Scientist: The target is the molybdopterin synthase sulfur carrier subunit from Erythrobacteraceae: MKQGIRIVYLGRLAEVAGKPESEIGSSFGELDWPDILAVLDNHVADGLADAVRDERVKVALNGAVLADRESLVARNGDEVAFLPPVSGG

The starting nanobody, numbered sequentially, is: QGQLVESGGGLVQPGGSLRLSCADAGSTRRPTVMAWYRQAPGKERELVARIIVGDLIDYADFVKGRFTISRDNAKSTLYLQMNSLKPEDTAMYYCARSDYSSRRTLDYWGQGTRVTVSA

Modelled complex:
């Protein structure tokens, strides 16, 4: 069984992050929305947490888009994907 | 809001060890960042070590493997194990935490515990 939480950045969010994904630990058992934002801001890249705060960015937990991303709870073995808004360019 | 209480400081000879503790009494939310800072007389406060949710740990370069930060989530307590202490480690050691902020700010600070490394 996989240890940790996988965070996936889709589209231009991968460019902001500087990589397509991150893997982090889950020794606390679960991470919520504020925890994930803190990881992005303190560990991954400047500007990434602000980019995903855009309410048009969707969050998928294990492939299922959350109706309320602020209710996110990620546990060991979970994947959290950030999907950017559709852009004409 | 929550209060941070440091303990474990004291007088120790060079080469000795101390373990600092920081109790977070009164916060209901687990902090996203906890850290140890230190301030020697006449110097600015500097980061020693921090632990970020997601099992991420950063140490200042001067630590060079001598200190270990850890956290006991059940007791809401942050620790700093300090080994191979040197006179230049003499300082007031502060515990700090954030209620979360996208700006990497630490919102709450303890009163500090004094560490003196002297022959």
């Amino acid at each position: 069984m996989k240890q940790g939480i996988r965070i996936v950045y889709l589209g231009r969010l991968a460019e902001v992050a500087g990589k397509p994904e991150s893997e982090i630990g889950s020794s606390f058992g679960e991470l919520d929305w504020p925890d994930i934002l803190a990881v992005l801001d303190n560990h991954v890249a400047d500007g990434l947490a602000d980019a995903v705060r855009d309410e048009r960015v969707k969050v998928a937990l294990n492939g299922a888009v959350l109706a309320d991303r602020e209710s996110l709870v990620a546990r060991n073995g979970d994947e959290v994907a950030f999907l950017p808004p559709v852009s004409g360019g | 809001q929550g209060q941070l209480v440091e303990s474990g400081g004291g007088l120790v000879q060079p080469g000795g060890s101390l373990r600092l503790s920081c109790a977070d009494a009164g916060s209901t939310r687990r902090p996203t960042v906890m850290a140890w800072y230190r301030q020697a007389p006449g110097k600015e406060r500097e980061l020693v070590a921090r632990i970020i949710v997601g099992d991420l740990i950063d140490y200042a370069d001067f630590v060079k493997g001598r200190f270990t930060i850890s956290r006991d989530n059940a007791k809401s307590t942050l620790y700093l194990q300090m080994n191979s202490l040197k006179p230049e480690d003499t300082a007031m050691y502060y515990c700090a935490r954030s209620d979360y902020s996208s700006r990497r700010t630490l919102d709450y600070w303890g009163q500090g515990t004094r560490v003196t490394v002297s022959a």

Colleague: Everything said here about structures and binding comes from computational prediction rather than measurement.

Scientist: What does R29→S do in the binder's CDR1?

Colleague: R29 forms salt bridges with the target's D32 and D35 and rests against P34. The mutation is predicted to weaken binding, and the variant has no reliable placement on the target. Serine probably lacks both the reach and the charge to engage that acidic pair.

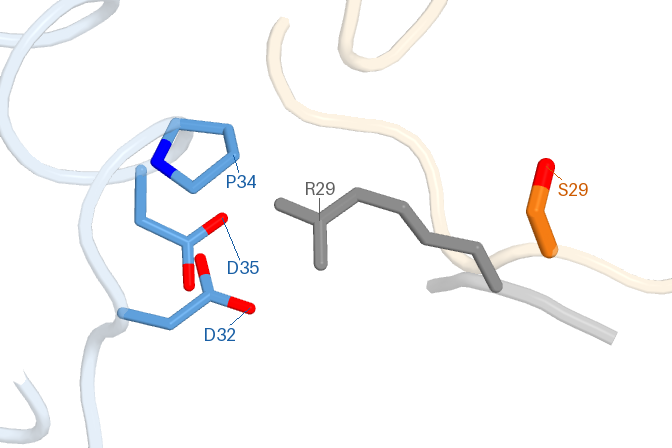
R29→S near target D32, P34 and D35, with the old side chain gray, the new one orange and target residues blue. Throughout, dashed lines are the polar contacts of just the one model drawn; the text counts only contacts that most of the models share.

Scientist: And R103→Y, in CDR3?

Colleague: R103 only grazes the target's D41. The variant comes out level, so the starting design remains the incumbent. The tyrosine lies against target L37, A38, D41, A49 and R53, with a backbone hydrogen bond to N42. Binder R104 gains salt bridges to target D41 and D50 but loses one to D46 and its bond to the D41 backbone. The gains and losses may cancel.

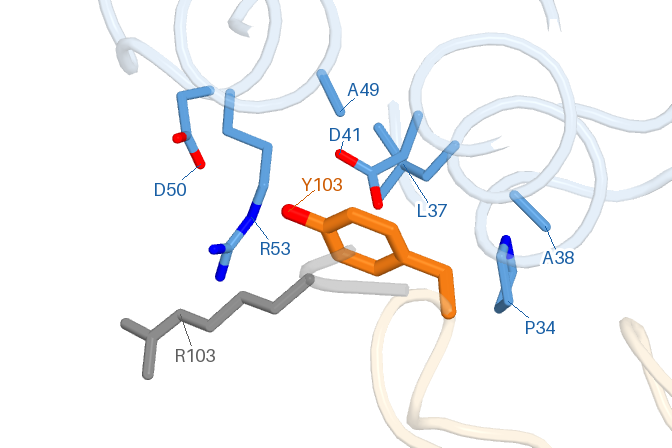
R103→Y, with the old binder laid onto the new pose, near target L37, A38, D41, A49 and R53.

Scientist: What about S98→I, in the same loop?

Colleague: S98 has no consistent contact with the target. The calculation favors this variant, which becomes the incumbent. Isoleucine makes no lasting contact either, but binder Y100 now touches and hydrogen bonds to target D41, and binder T32 meets target P34. Meanwhile, binder G54 and D55 lose contacts with target G25 and S26. The benefit seems indirect, perhaps from a branched side chain shaping CDR3.

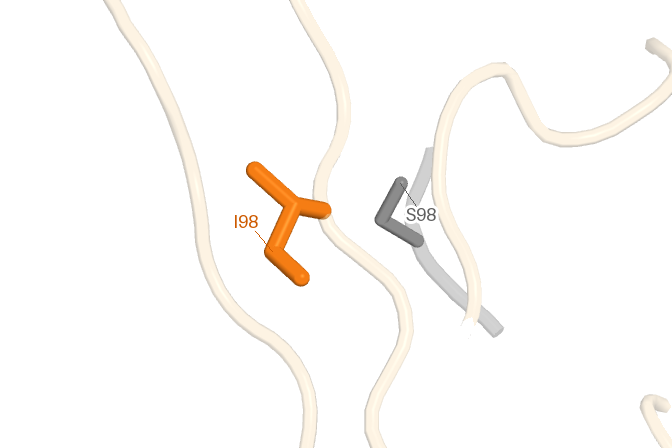
S98→I, with no target residue close enough to be drawn.

Scientist: Suppose R29→G and Y100→A come together.

Colleague: R29 holds the acidic pair, while Y100 in CDR3 covers target P34, L37, A38 and D41 and hydrogen bonds to D41 and N42. This variant falls far behind in the prediction, with no dependable pose. Stripping two large interface side chains is the likely cause, though their shares cannot be separated.

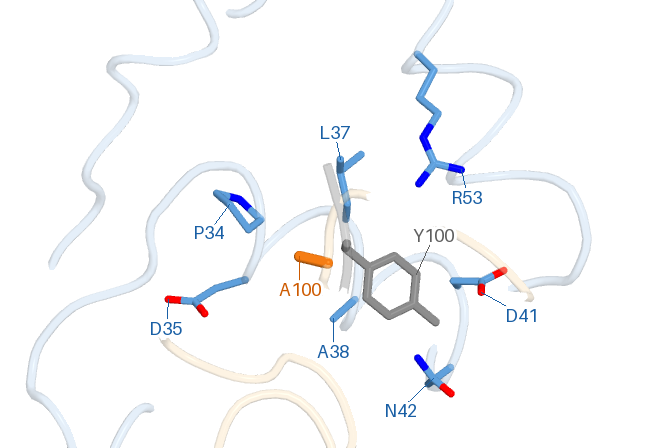
Y100→A, laid onto the earlier design's pose, near target P34, L37, A38, D41 and N42.

Scientist: How does L56→N fare in CDR2?

Colleague: L56 sits against the target's I24, V39 and H43. Predicted binding is essentially unchanged, and the incumbent keeps leucine. Asparagine retains only H43, which binder I52 now also touches. That may compensate for the lost hydrophobic contacts.

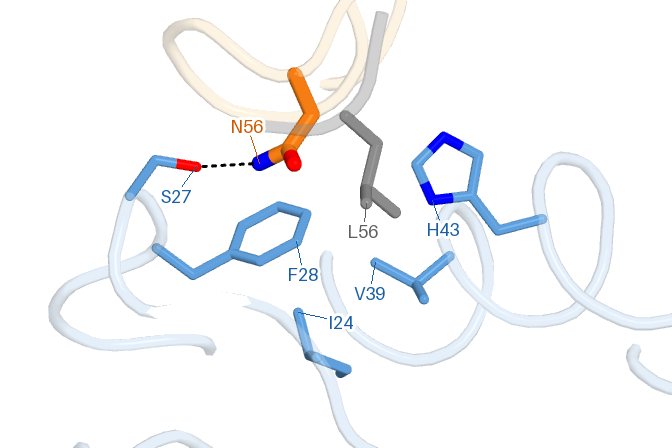
L56→N near target I24, V39 and H43.

Scientist: Back in CDR1, what happens with R29→Y?

Colleague: This replaces the arginine that spans target D32, P34 and D35. The calculation disfavors it. Tyrosine finds no stable partner, suggesting that a long side chain with a hydroxyl cannot substitute for a positive charge here.

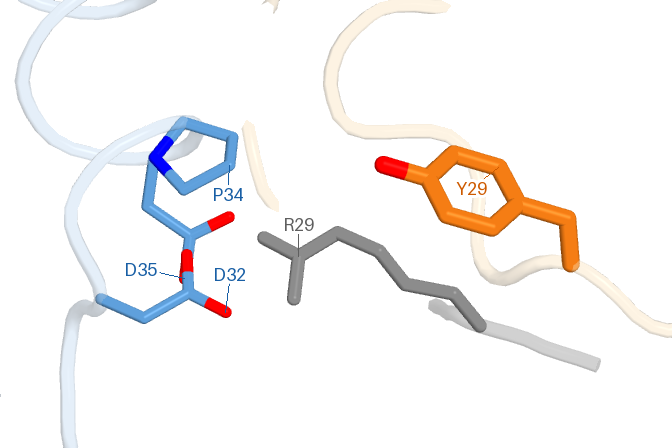
R29→Y near target D32, P34 and D35.

Scientist: And L56→D?

Colleague: The leucine again starts out touching target I24, V39 and H43. Aspartate is predicted to weaken binding greatly, and no convincing pose emerges. Since the similarly sized asparagine is tolerated, charge is the likely problem. A carboxylate is costly to strip of water beside nonpolar residues, particularly on an already acidic target.

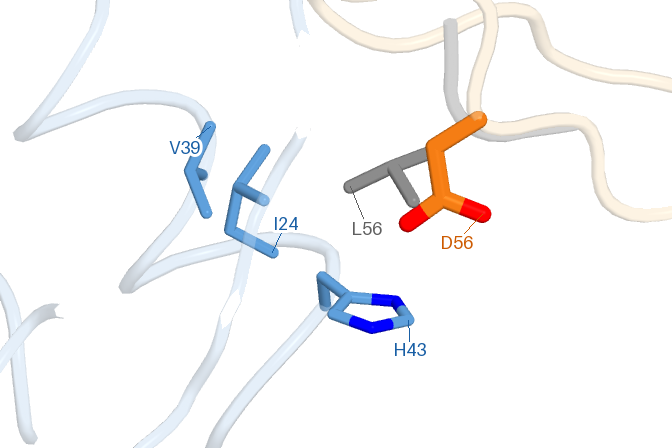
L56→D, laid onto the earlier design's pose, near target I24, V39 and H43.

Scientist: What does R29→L give?

Colleague: At stake are the salt bridges to target D32 and D35 and the contact with P34. The variant comes out behind in the prediction. Leucine does not settle on the target, binder T32 loses target P34 and D35, and binder V53 loses target F28, although binder V33 gains target N42. The arginine's charge pairing may help seat the surrounding interface.

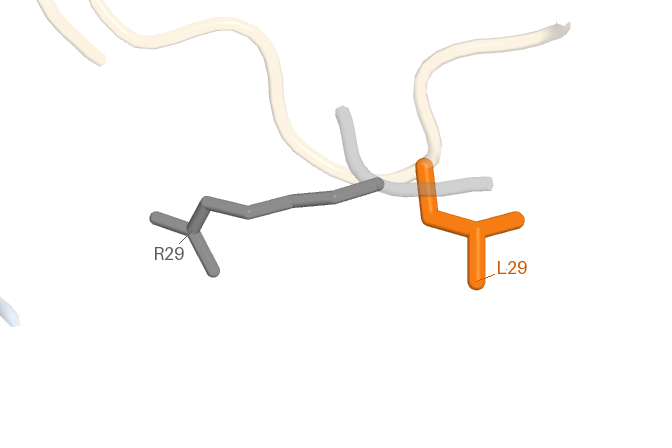
R29→L, with the old binder laid onto the new pose and no target residue close enough to be drawn.

Scientist: What about D58→N in CDR2?

Colleague: D58 just brushes the target's N42. The calculation has no real preference, so the incumbent stays. Asparagine brushes N42 in the same way, which suggests that the negative charge matters little at this edge of the interface.

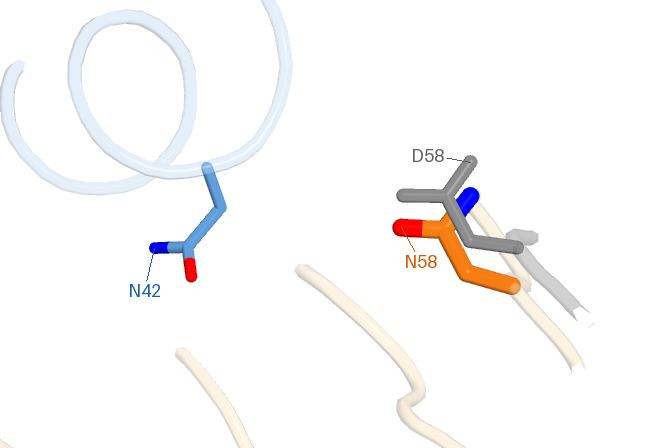
D58→N near target N42.

Scientist: Take L56→A together with T105→Y.

Colleague: L56 contacts target I24, V39 and H43, and T105 in CDR3 hydrogen bonds to target R53. The pair is strongly disfavored by the calculation, and the binder cannot be placed with confidence. Alanine may leave a gap, or tyrosine may crowd R53, but neither mutation is tested alone.

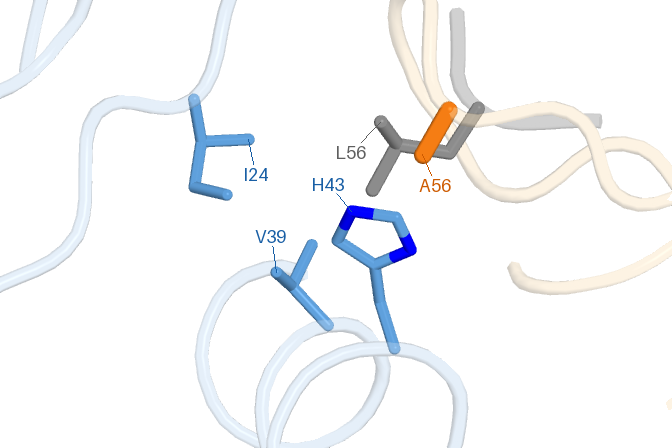
L56→A near target I24, V39 and H43.

Scientist: How about T32→F with V33→Y, both in CDR1?

Colleague: T32 nestles against target P34, D35 and A38, while V33 only skims A38 and N42. Together the mutations are predicted to weaken binding sharply. There is no trustworthy pose to inspect, but two aromatic rings may be too bulky where the loop runs close to the target's helix.

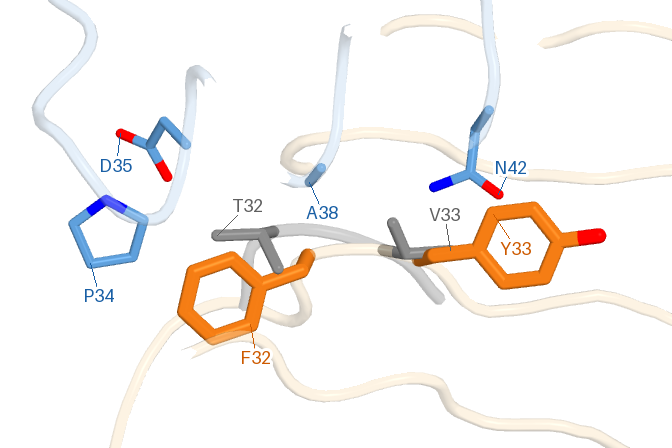
T32→F and V33→Y near target P34, D35, A38 and N42.

Scientist: What does S101→W do in CDR3?

Colleague: S101 uses its backbone to hydrogen bond to target R53. The prediction puts this variant behind the incumbent. The backbone bond survives, and the indole adds no contact of its own. Binder S102 loses its hydrogen bond to target W33 while pressing against E70, and binder V53 trades target F28 for V39. The large ring may be disturbing the fit of other residues.

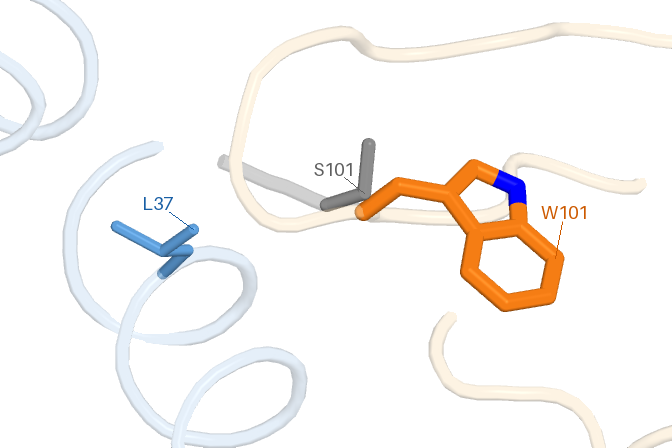
S101→W near target L37.

Scientist: And Y100→F?

Colleague: Y100 lies across target P34, L37, A38 and D41, with hydrogen bonds to D41 and N42. Removing its hydroxyl is predicted to weaken binding. Phenylalanine still touches L37, A38 and D41 but loses P34 and both hydrogen bonds. Binder D55 also shifts a bond from target S27 to the S26 backbone. This helix face mixes nonpolar and polar groups, so it probably suits a ring with a polar tip.

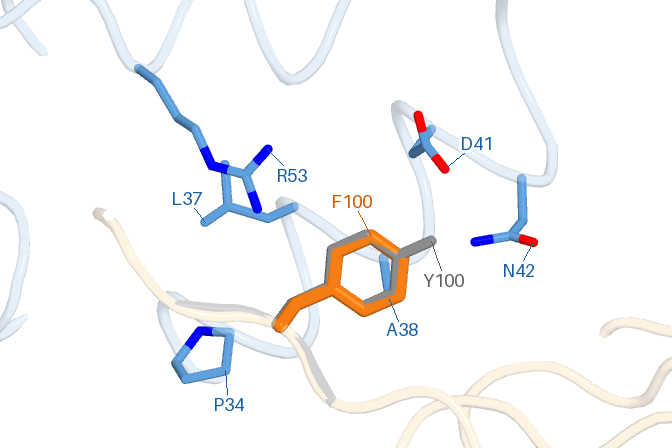
Y100→F near target P34, L37, A38, D41 and N42.

Scientist: What if S101→I is combined with S102→T?

Colleague: S101 has its backbone bond to target R53, and S102 hydrogen bonds to target W33 and E70. The calculation disfavors the combination. Both new residues bond to R53 through their backbones, and threonine touches and bonds to E70. However, the W33 bond disappears, as does binder V53's contact with target F28. These losses echo S101→W and hint that this turn prefers small residues, though neither mutation can be singled out.

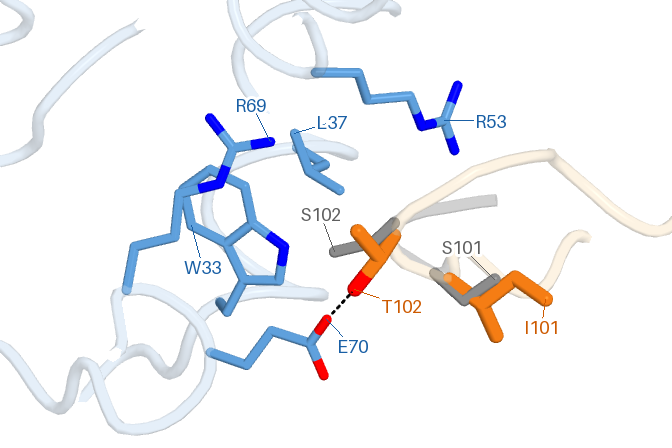
S101→I and S102→T near target W33, L37, R53 and E70.

Scientist: How do T28→I and D58→Y fare together?

Colleague: T28 in CDR1 has no regular target partner, and D58 is only faintly in touch with target N42. The variant comes out ahead in the prediction, so both mutations join S98→I in the incumbent. I28 stays unengaged, while Y58 leans on target H43 and hydrogen bonds to it. Binder R30 gains a salt bridge to target D32, and binder V53 reaches target V39. Tyrosine's longer reach is a plausible explanation, but an indirect contribution from I28 cannot be excluded.

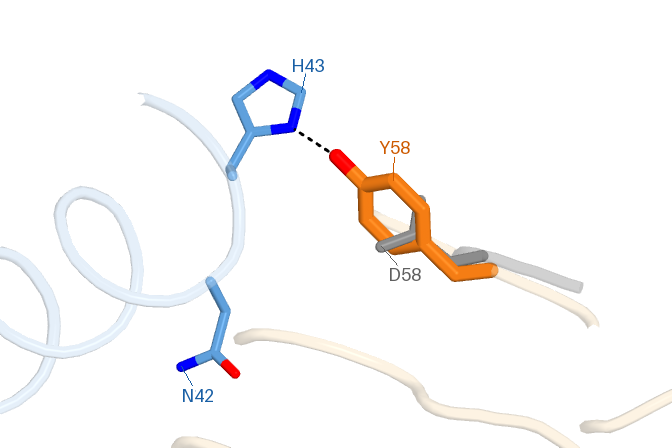
D58→Y near target N42 and H43.

Scientist: What about T32→N?

Colleague: In the incumbent, T32 rests on target P34 and D35. The mutation is predicted to strengthen binding and is carried forward. Asparagine touches P34 and A38 and hydrogen bonds to D35, while binder R50 gains a bond to the backbone of target N42. A compact amide apparently fits beside the helix and places a hydrogen bond donor within reach of the carboxylate.

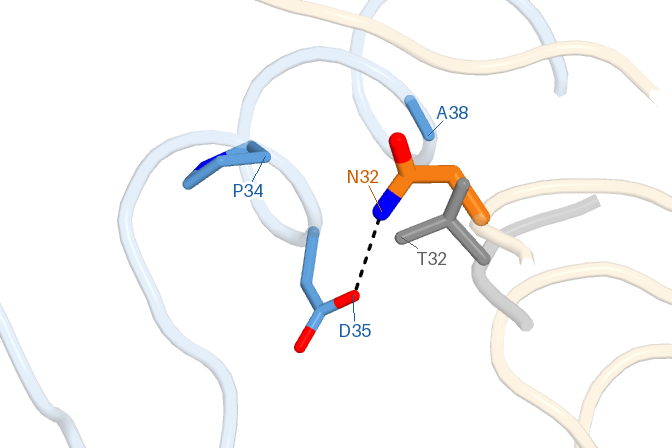
T32→N near target P34, D35 and A38.

Scientist: And S102→A?

Colleague: S102 hydrogen bonds to target W33 and E70, and through its backbone to R53. This variant comes out behind in the prediction, so serine stays. Alanine keeps the backbone bond and touches E70, but it has no hydroxyl for the other two bonds, which probably explains the loss.

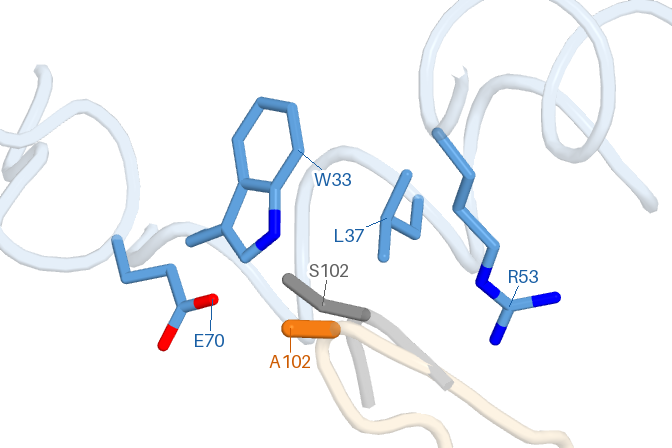
S102→A near target W33, L37, R53 and E70.

Scientist: Which design is best overall?

Colleague: The one carrying T28→I, T32→N, D58→Y and S98→I. It comes out far ahead of the start in the prediction, with a confidently modelled interface: QGQLVESGGGLVQPGGSLRLSCADAGSIRRPNVMAWYRQAPGKERELVARIIVGDLIYYADFVKGRFTISRDNAKSTLYLQMNSLKPEDTAMYYCARIDYSSRRTLDYWGQGTRVTVSA

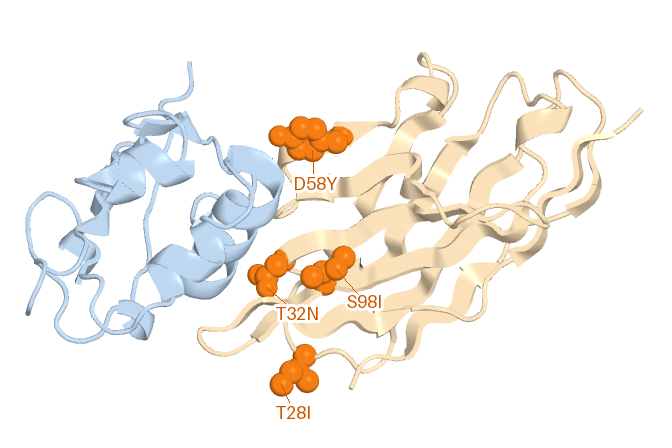
The whole final complex, with the target pale blue, the binder pale orange and the side chains that differ from the start as orange spheres.

Scientist: So what does this target want from a binder?

Colleague: In CDR1, the predictions favor positive charge and hydrogen bond donors facing the target's acidic residues. Binder R29 pairs with target D32 and D35, and binder R30 and N32 also engage D35. In CDR3, they favor tyrosine at 100, lying along the target's helix and bonding to D41 and N42, and serine at 102, bonding to target W33 and E70. That loop's backbone and T105 hold target R53.

In CDR2, the nonpolar I52 and V53 cover target V39, F28 and L31 between them, while position 56 accepts leucine or neutral asparagine. Isoleucine at 98 is favored without a direct contact. I28 and Y58 are favored as a pair, although Y58's bond to target H43 is not among the final design's main contacts.

The predictions argue against replacing R29 with a neutral residue, putting a negative charge at 56, removing the hydroxyl at 100 or 102, adding bulk at 101, or placing aromatic rings at 32 and 33 together.